A helical minibinder against a bacterial biotin ligase

A tryptophan lies midway along one helix of biotin--[acetyl-CoA-carboxylase] ligase from a Rhodospirillaceae bacterium, flanked by histidines, a cysteine and two isoleucines. This surface, with a neighbouring loop, is the site for a 73-residue minibinder. All structures and binding effects described here are predicted by a model, and none is an experimental finding.

Target sequence: MAKRVLTHVKKSDPRRSLNDIKLPDFINVIKKESTGSTNEDMALLAKQGIAPWTVVQALVQTSGRGRHGKSWDSQIGNLFMSLLLRPAVNRVRWGELSLLSAITVASTLSDYIDNQMIQVKWPNDVLINGKKIAGILLEVADFYVEEPSVIVGIGINISKAPEKFEYPVTCINEYNSDHISVDDVLISLLHHFVCWFHIWEDIGFGAIKDEWMRRAFKLDGSVSVETKNGVMSEYKFRGIDMEGAMLLDDENGNRSRIRAGKVRFL

Starting binder: MSDEEEELADRFLRVWDRLKRYSSRGDKNPRWLRFYKRRLEDLLRQFLKTQFGFDDDAVERFVKDLLERLRER

Predicted complex (target, then binder):
Amino acid sequence: MAKRVLTHVKKSDPRRSLNDIKLPDFINVIKKESTGSTNEDMALLAKQGIAPWTVVQALVQTSGRGRHGKSWDSQIGNLFMSLLLRPAVNRVRWGELSLLSAITVASTLSDYIDNQMIQVKWPNDVLINGKKIAGILLEVADFYVEEPSVIVGIGINISKAPEKFEYPVTCINEYNSDHISVDDVLISLLHHFVCWFHIWEDIGFGAIKDEWMRRAFKLDGSVSVETKNGVMSEYKFRGIDMEGAMLLDDENGNRSRIRAGKVRFL
Amino acid sequence: MSDEEEELADRFLRVWDRLKRYSSRGDKNPRWLRFYKRRLEDLLRQFLKTQFGFDDDAVERFVKDLLERLRER
Repeated sequence: MAKRVLTHVKKSDPRRSLNDIKLPDFINVIKKESTGSTNEDMALLAKQGIAPWTVVQALVQTSGRGRHGKSWDSQIGNLFMSLLLRPAVNRVRWGELSLLSAITVASTLSDYIDNQMIQVKWPNDVLINGKKIAGILLEVADFYVEEPSVIVGIGINISKAPEKFEYPVTCINEYNSDHISVDDVLISLLHHFVCWFHIWEDIGFGAIKDEWMRRAFKLDGSVSVETKNGVMSEYKFRGIDMEGAMLLDDENGNRSRIRAGKVRFL
Repeated sequence: MSDEEEELADRFLRVWDRLKRYSSRGDKNPRWLRFYKRRLEDLLRQFLKTQFGFDDDAVERFVKDLLERLRER
């Protein structure tokens, strides 16, 4: 029979389960069959002092998380991962990583899907022809460690589109009939992330903003935004500023900005 | 070259040096690295035009000089 798999020793990190030769040596991937949430696993590891550029990947998440208390459907055949970072830039800028993560996912998807179909929807959605294909969730890990870190959670629909009634969803296989390995998508994602991350850290957010704006879903179109009284008001979506806030013009051309809120693209 | 222009050049060279150090041992010029080299060149051209007011000839001279410095590393 063919050669047996040998346990790695000191030279090879025993937690590496992917094509180690195809990833930079500083990236460490911990693969799990099942977990509650990869972001929660990473938070615990960060409290224990694990190095940045560690990745937790799971085949299944039983309690996957989205933004605003929503859940993330985590079926086998899709990518679920969390990345730990300790950026050199000032912590007040760490929110910019959400936008960086979106263009990283978009760059990754362009390896599999026609680039013209790939859009990003403020604040953290990645879309193919208006259907959600990926979700991004940032969490700061500073309750559990003496040195704060940021955890970037990313879910990408590859082989299955989750059943959702609130918004349309899709997956890579609806646009590309080839067999697509989850591990190959992860490797591609990490290469793109390394590149955009160093551009962000050394060149600046402006480069990230420009790429994000190039991919922006319904730029210069109408959006409905909730006001203080719970009333939805209509604005023109004018992009994002240098802090990643959504820029809105009212019917008189008066500019306002929001960092969060209920937004419906019309 | 002004101090601001040299600082821009240094930042781009630093990103490129990091990317070269991070390439895998198997493929010295992988597809993803070639992709980001082109992206960095495009970003540099954009910055020179929009932030420093370079015309097309000045942009290409700057980029050529920077690529020469990159090859020496």

The binder presents two helices. The first runs past target H198, D202 and I203 toward F26, and the second past target H191, H192, C195, W196 and I199. Each variant is compared with its parent, the best design up to that point.

F47M, in the second helix, is predicted to improve binding greatly. The phenylalanine only grazes target I203, whereas methionine settles against it, probably because a flexible chain can follow a branched surface more closely than a rigid ring. This variant becomes the parent.

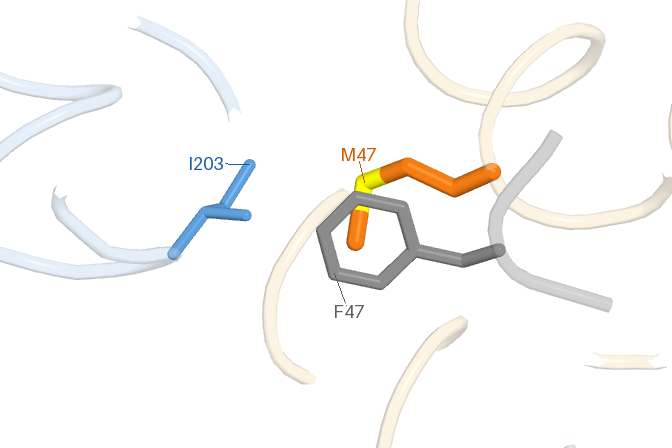
F47M beside target I203, with the old side chain in gray, the new one in orange and target residues in blue. Only one of the repeated predictions is pictured each time, with dashes for its possible hydrogen bonds; the description keeps to bonds found in a majority of the models.

V15A, in the first helix, is predicted to be strongly deleterious and is discarded. Valine rests against target H198, D202 and I203, and with alanine the model finds no reliable placement for the binder. The loss of two methyl groups may leave a gap in the interface.

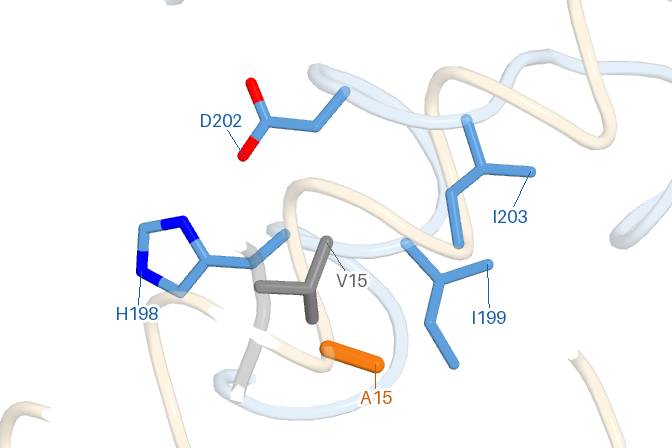
V15A laid onto the parent's pose, with target H198, I199, D202 and I203.

R11H, Y22K, W32S and F35Q together rank far worse, leaving the binding mode uncertain. In the parent, R11 hydrogen-bonds to the backbone of target I203, Y22 lies among target P24, F26, V194 and H198, and W32 and F35 cover target H191 and H192. Stripping away three aromatic rings plausibly costs much buried surface, though no one replacement can be blamed.

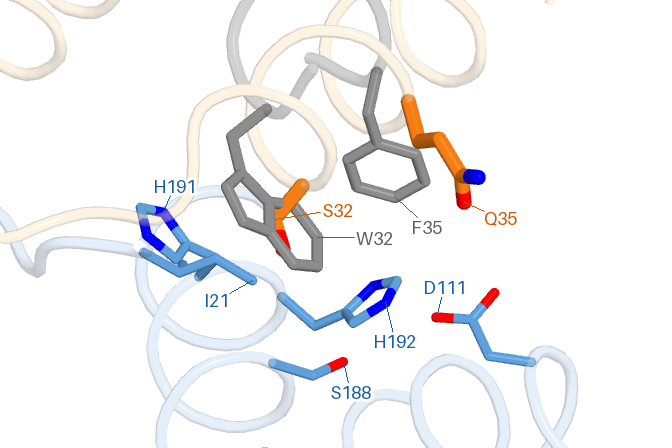
W32S and F35Q laid onto the parent's pose, near target I21, H191 and H192.

S24I is predicted to be neutral and is not kept. Neither side chain at this first-helix position holds a contact with the target, so the extra hydrophobic surface apparently finds no partner.

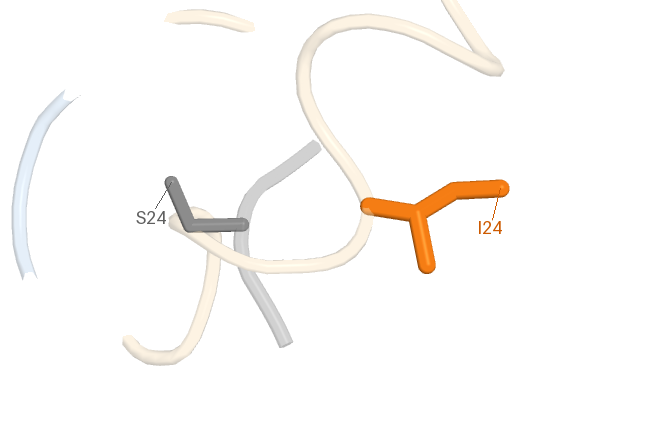
S24I with the old binder laid onto the new pose, and no target residue close enough to draw.

Combining F12L, R18Y, L19E and Y22F in the first helix is predicted to impair binding severely. No dependable complex emerges. The set shrinks the side chain touching target I203, removes the salt bridge from R18 to target D202, puts a charge where L19 meets target C195, and deletes the hydroxyl that bonds Y22 to target H198. Any of these could contribute.

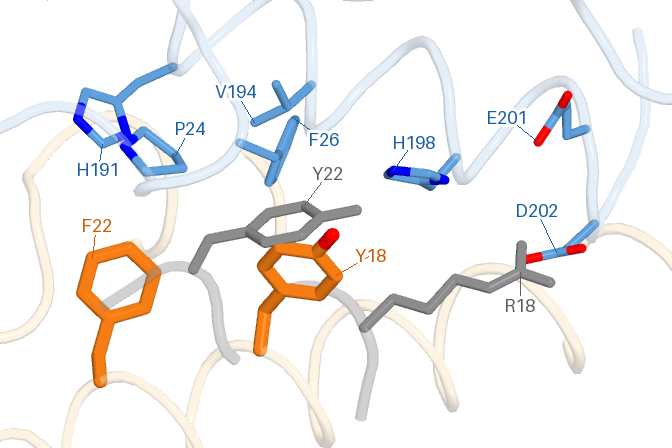
R18Y and Y22F laid onto the parent's pose, near target P24, F26, H198 and D202.

The pair F12T and T50R ranks far worse. Threonine hardly reaches target I203, which phenylalanine covers, while arginine in the second helix gains a contact with target D210, though no salt bridge. The two effects cannot be separated here, and the parent stands.

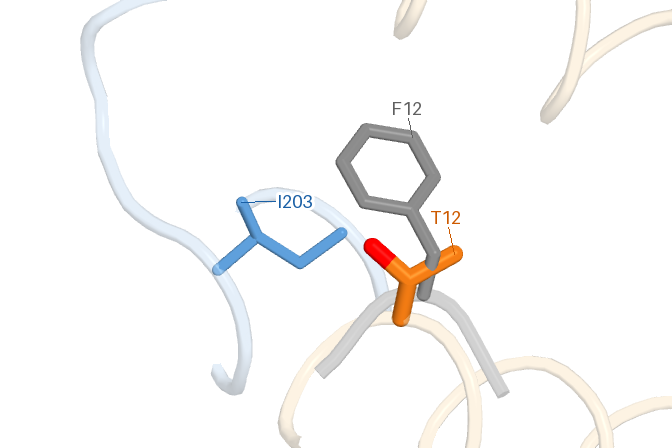
F12T beside target I203.

L40P is predicted to be highly deleterious. Leucine lies against target I199, but proline loses that contact, the binder shifts, and the hydrogen bonds from Y36 to target H191 and from R39 to target H192 disappear. Proline lacks a backbone NH and probably distorts the second helix. A new salt bridge from R38 to target E211 does not compensate.

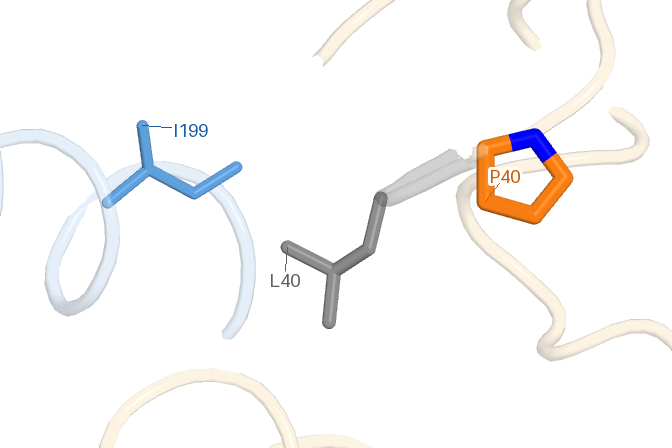
L40P beside target I199.

With R11H and R25Y, the design ranks worse. Histidine still touches target I203 but loses arginine's hydrogen bond to its backbone. Binder R25 only brushes target D25, and tyrosine finds no lasting partner. Binder R39 also slips off target W196. Neither replacement is retained.

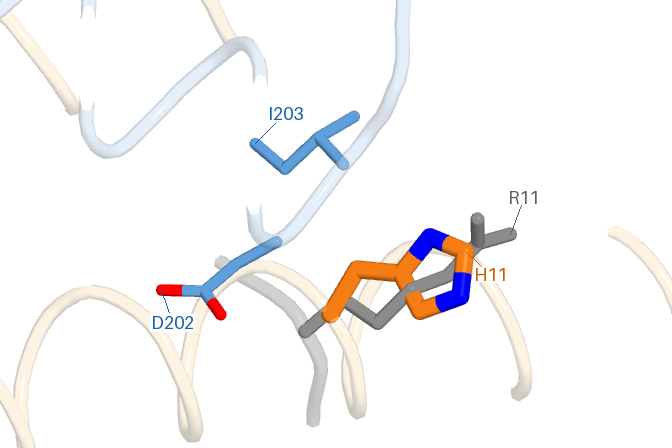
R11H beside target D202 and I203.

V15R is predicted to impair binding sharply, and the binder no longer has a well-defined position. Although target D202 offers an opposite charge, valine's space between it, H198 and I203 seems too confined for a long, charged chain. Both a smaller and a much larger residue thus fare poorly here.

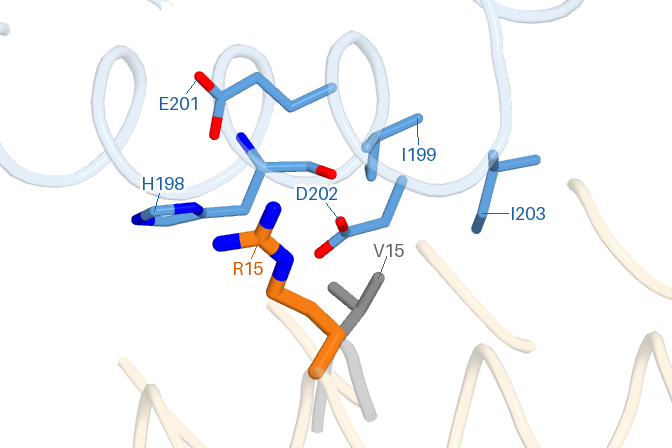
V15R laid onto the parent's pose, with target H198, I199, E201, D202 and I203.

A variant carrying R18L, Y22L, R25M and Y36E ranks far worse and cannot be placed with confidence. It gives up the salt bridge to target D202 and two tyrosines, including Y36, which hydrogen-bonds to target H191 and contacts V194 and C195. A carboxylate is probably ill suited to that largely nonpolar spot, but the other replacements may matter as much.

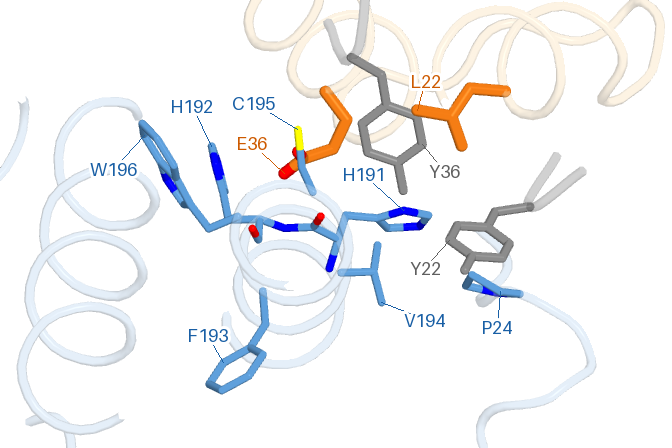
Y36E and Y22L laid onto the parent's pose, near target P24, H191, V194 and C195.

R11K, G26L, N29D and Y36F are together predicted to be beneficial. Lysine stays against target I203 without the backbone hydrogen bond. In the binder's loop, previously out of contact, L26 reaches target I21, P24 and H191, and D29 meets target I21. F36 nestles among target L18, H191, H192 and C195, while binder Y22 takes over hydrogen bonding to H191. The broader interface may explain the gain, and all four replacements pass into the new parent.

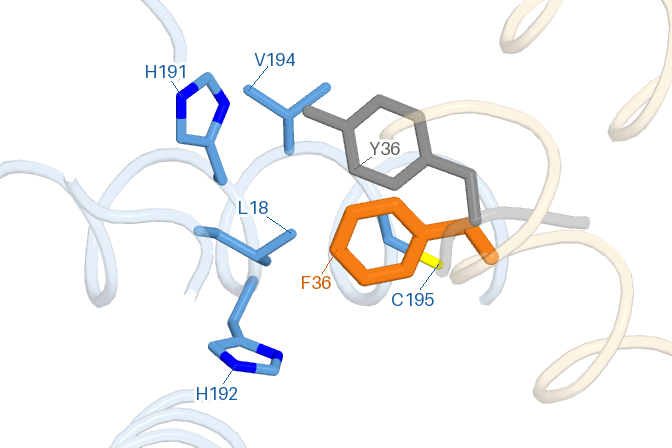
Y36F with target L18, H191, H192, V194 and C195.

The reversion F36Y ranks worse, so phenylalanine stays. Tyrosine regains its hydrogen bond to target H191 but loses the contacts with target L18 and H192. The binder shifts, Y22 gives up its own bond to H191, and R25 leaves target P24 and F26. In this background, the hydroxyl appears to cost more in fit than it returns in bonding.

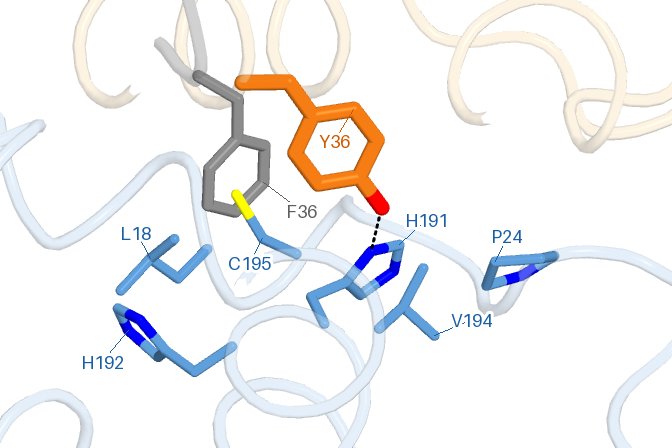
F36Y with target L18, P24, H191, H192, V194 and C195.

For K11L, V15F, F35Y and Q51A, the prediction is a large loss of binding, with no trustworthy arrangement of the two chains. A bulky ring replaces the valine next to target I199, D202 and I203, a hydroxyl is added near target L18 and H192, and Q51's hydrogen bond to target D210 is removed. Crowding at position 15 is a plausible cause, though it is not isolated.

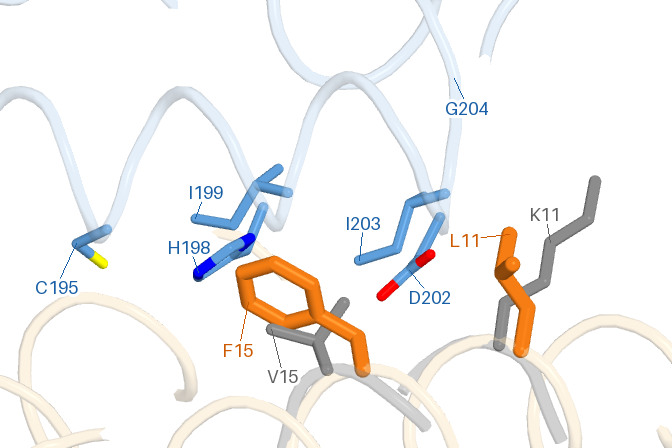
V15F and K11L laid onto the parent's pose, near target H198, I199, D202 and I203.

L8I, L19F, R25E and R31H are jointly predicted to be deleterious. Position 8 remains clear of the target, and F19 touches target C195 as leucine does. Binder E25, however, trades contacts with target P24 and F26 for a place near the like charge of target D25, and H31 loses arginine's salt bridge to target D20. The acidic target loop seems to prefer basic neighbours.

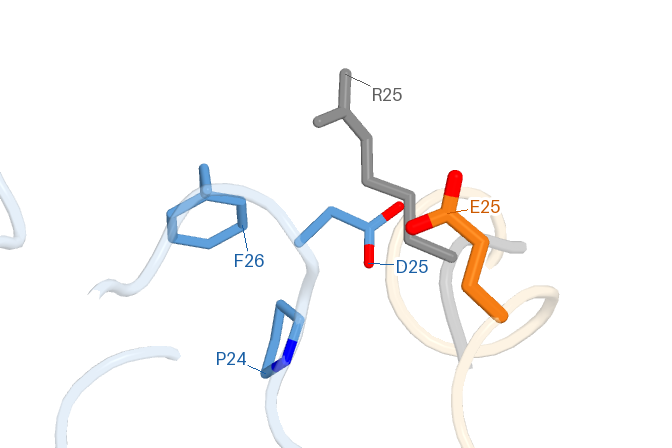
R25E beside target P24, D25 and F26.

The set D27K, D29V, F35L and F36H also ranks worse. Position 27 makes no steady contact either way, V29 lets go of target I21, L35 leaves target L18 and H192, and H36 retains only target C195. The binder moves, and new salt bridges to target D25 and D111 apparently cannot make up for the lost aromatic packing.

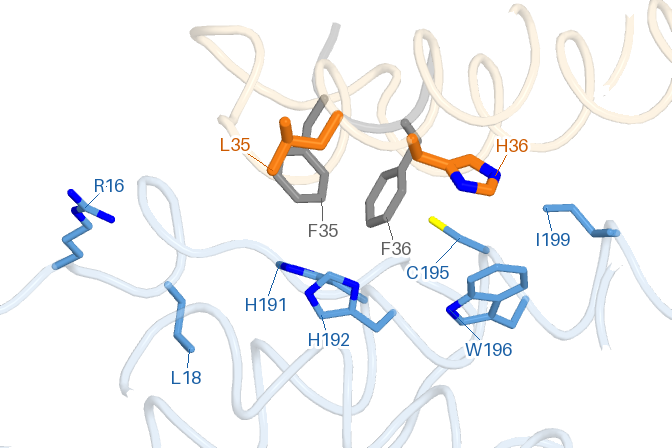
F36H and F35L near target L18, H191, H192 and C195.

Pairing V15L with L19V is predicted to impair binding. Leucine keeps valine's neighbours and adds target H198, while V19 touches H198 in place of target C195. Binder Y22 loses its hydrogen bond to target H191, and R25 its contact with target P24. Redistributing the bulk may unsettle the first helix, and the pair is dropped.

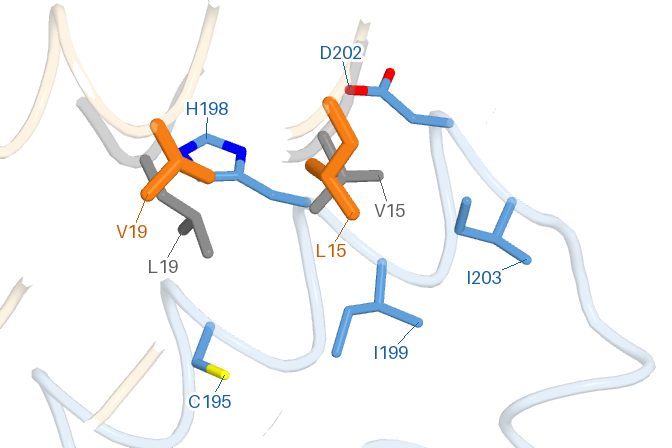
V15L and L19V with target C195, H198, I199, D202 and I203.

R39Q, in the second helix, ranks worse. Arginine lies along target W196 and hydrogen-bonds to target S107 and H192. Glutamine keeps the tryptophan contact but forms neither bond, probably because it is too short, and binder F36 loses touch with target H191. Arginine is retained.

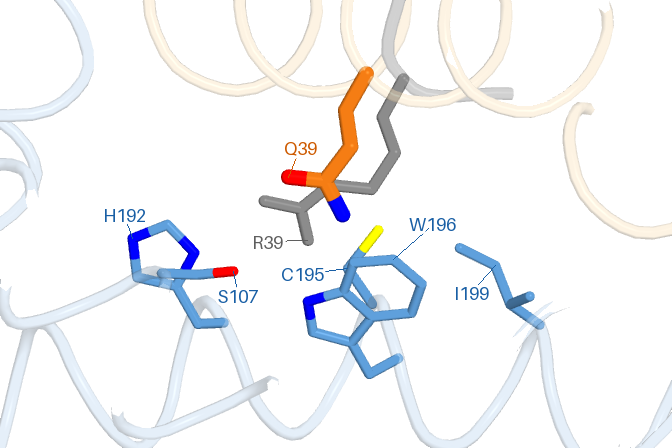
R39Q with target S107, H192, C195, W196 and I199.

F12T combined with L43V is predicted to improve binding, and both are kept. Threonine again only skims target I203. In the second helix, valine preserves leucine's contacts with target I199 and A207 and adds W196, while binder V15 regains target H198. The smaller residues may let the helices seat more closely. F12T is evidently tolerable here, although both its partner replacement and its parent differ from those in the earlier variant.

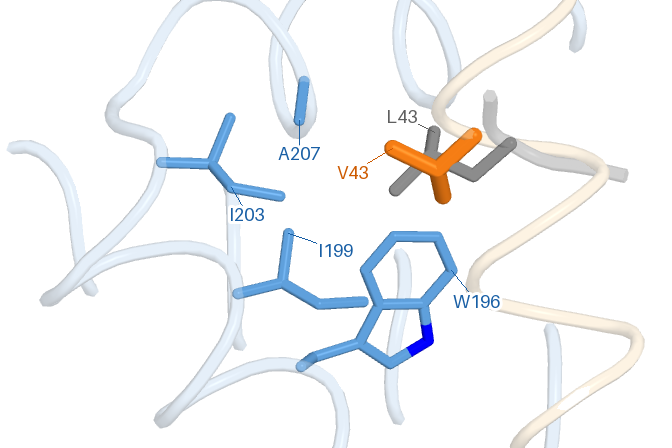
L43V with target W196, I199, I203 and A207.

This variant is the best overall. It carries R11K, F12T, G26L, N29D, Y36F, L43V and F47M, has a confidently modelled interface, and ranks far better than the starting design.

Final binder: MSDEEEELADKTLRVWDRLKRYSSRLDKDPRWLRFFKRRLEDVLRQMLKTQFGFDDDAVERFVKDLLERLRER

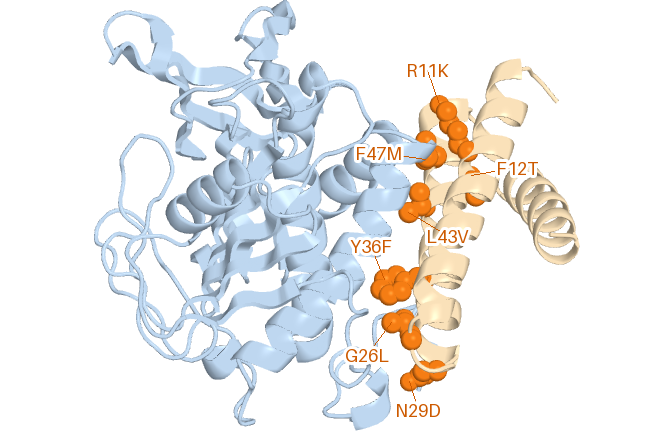
The final complex, with the target in pale blue, the binder in pale orange and side chains that differ from the start as orange spheres.

The predictions favor closely fitted nonpolar side chains along target C195, W196, I199 and I203: valine at binder position 15, leucine at 40 and methionine at 47, with leucine at 19 and valine at 43 supported only in combination with other replacements. Around target L18, H191 and H192, they favor aromatic cover from binder W32, F35 and F36, with the clearest evidence for phenylalanine over tyrosine at 36. Binder Y22 and L26 extend that cover onto the target's loop.

At the margins, the favored design uses arginine at 39 to span target W196 and H192, at 18 and 31 to pair with target D202 and D20, and at 25 beside target P24 and F26. The predictions argue against shrinking or greatly enlarging position 15, putting proline at 40, shortening R39, and, more tentatively, placing an acid near target D25 or removing several aromatic rings at once.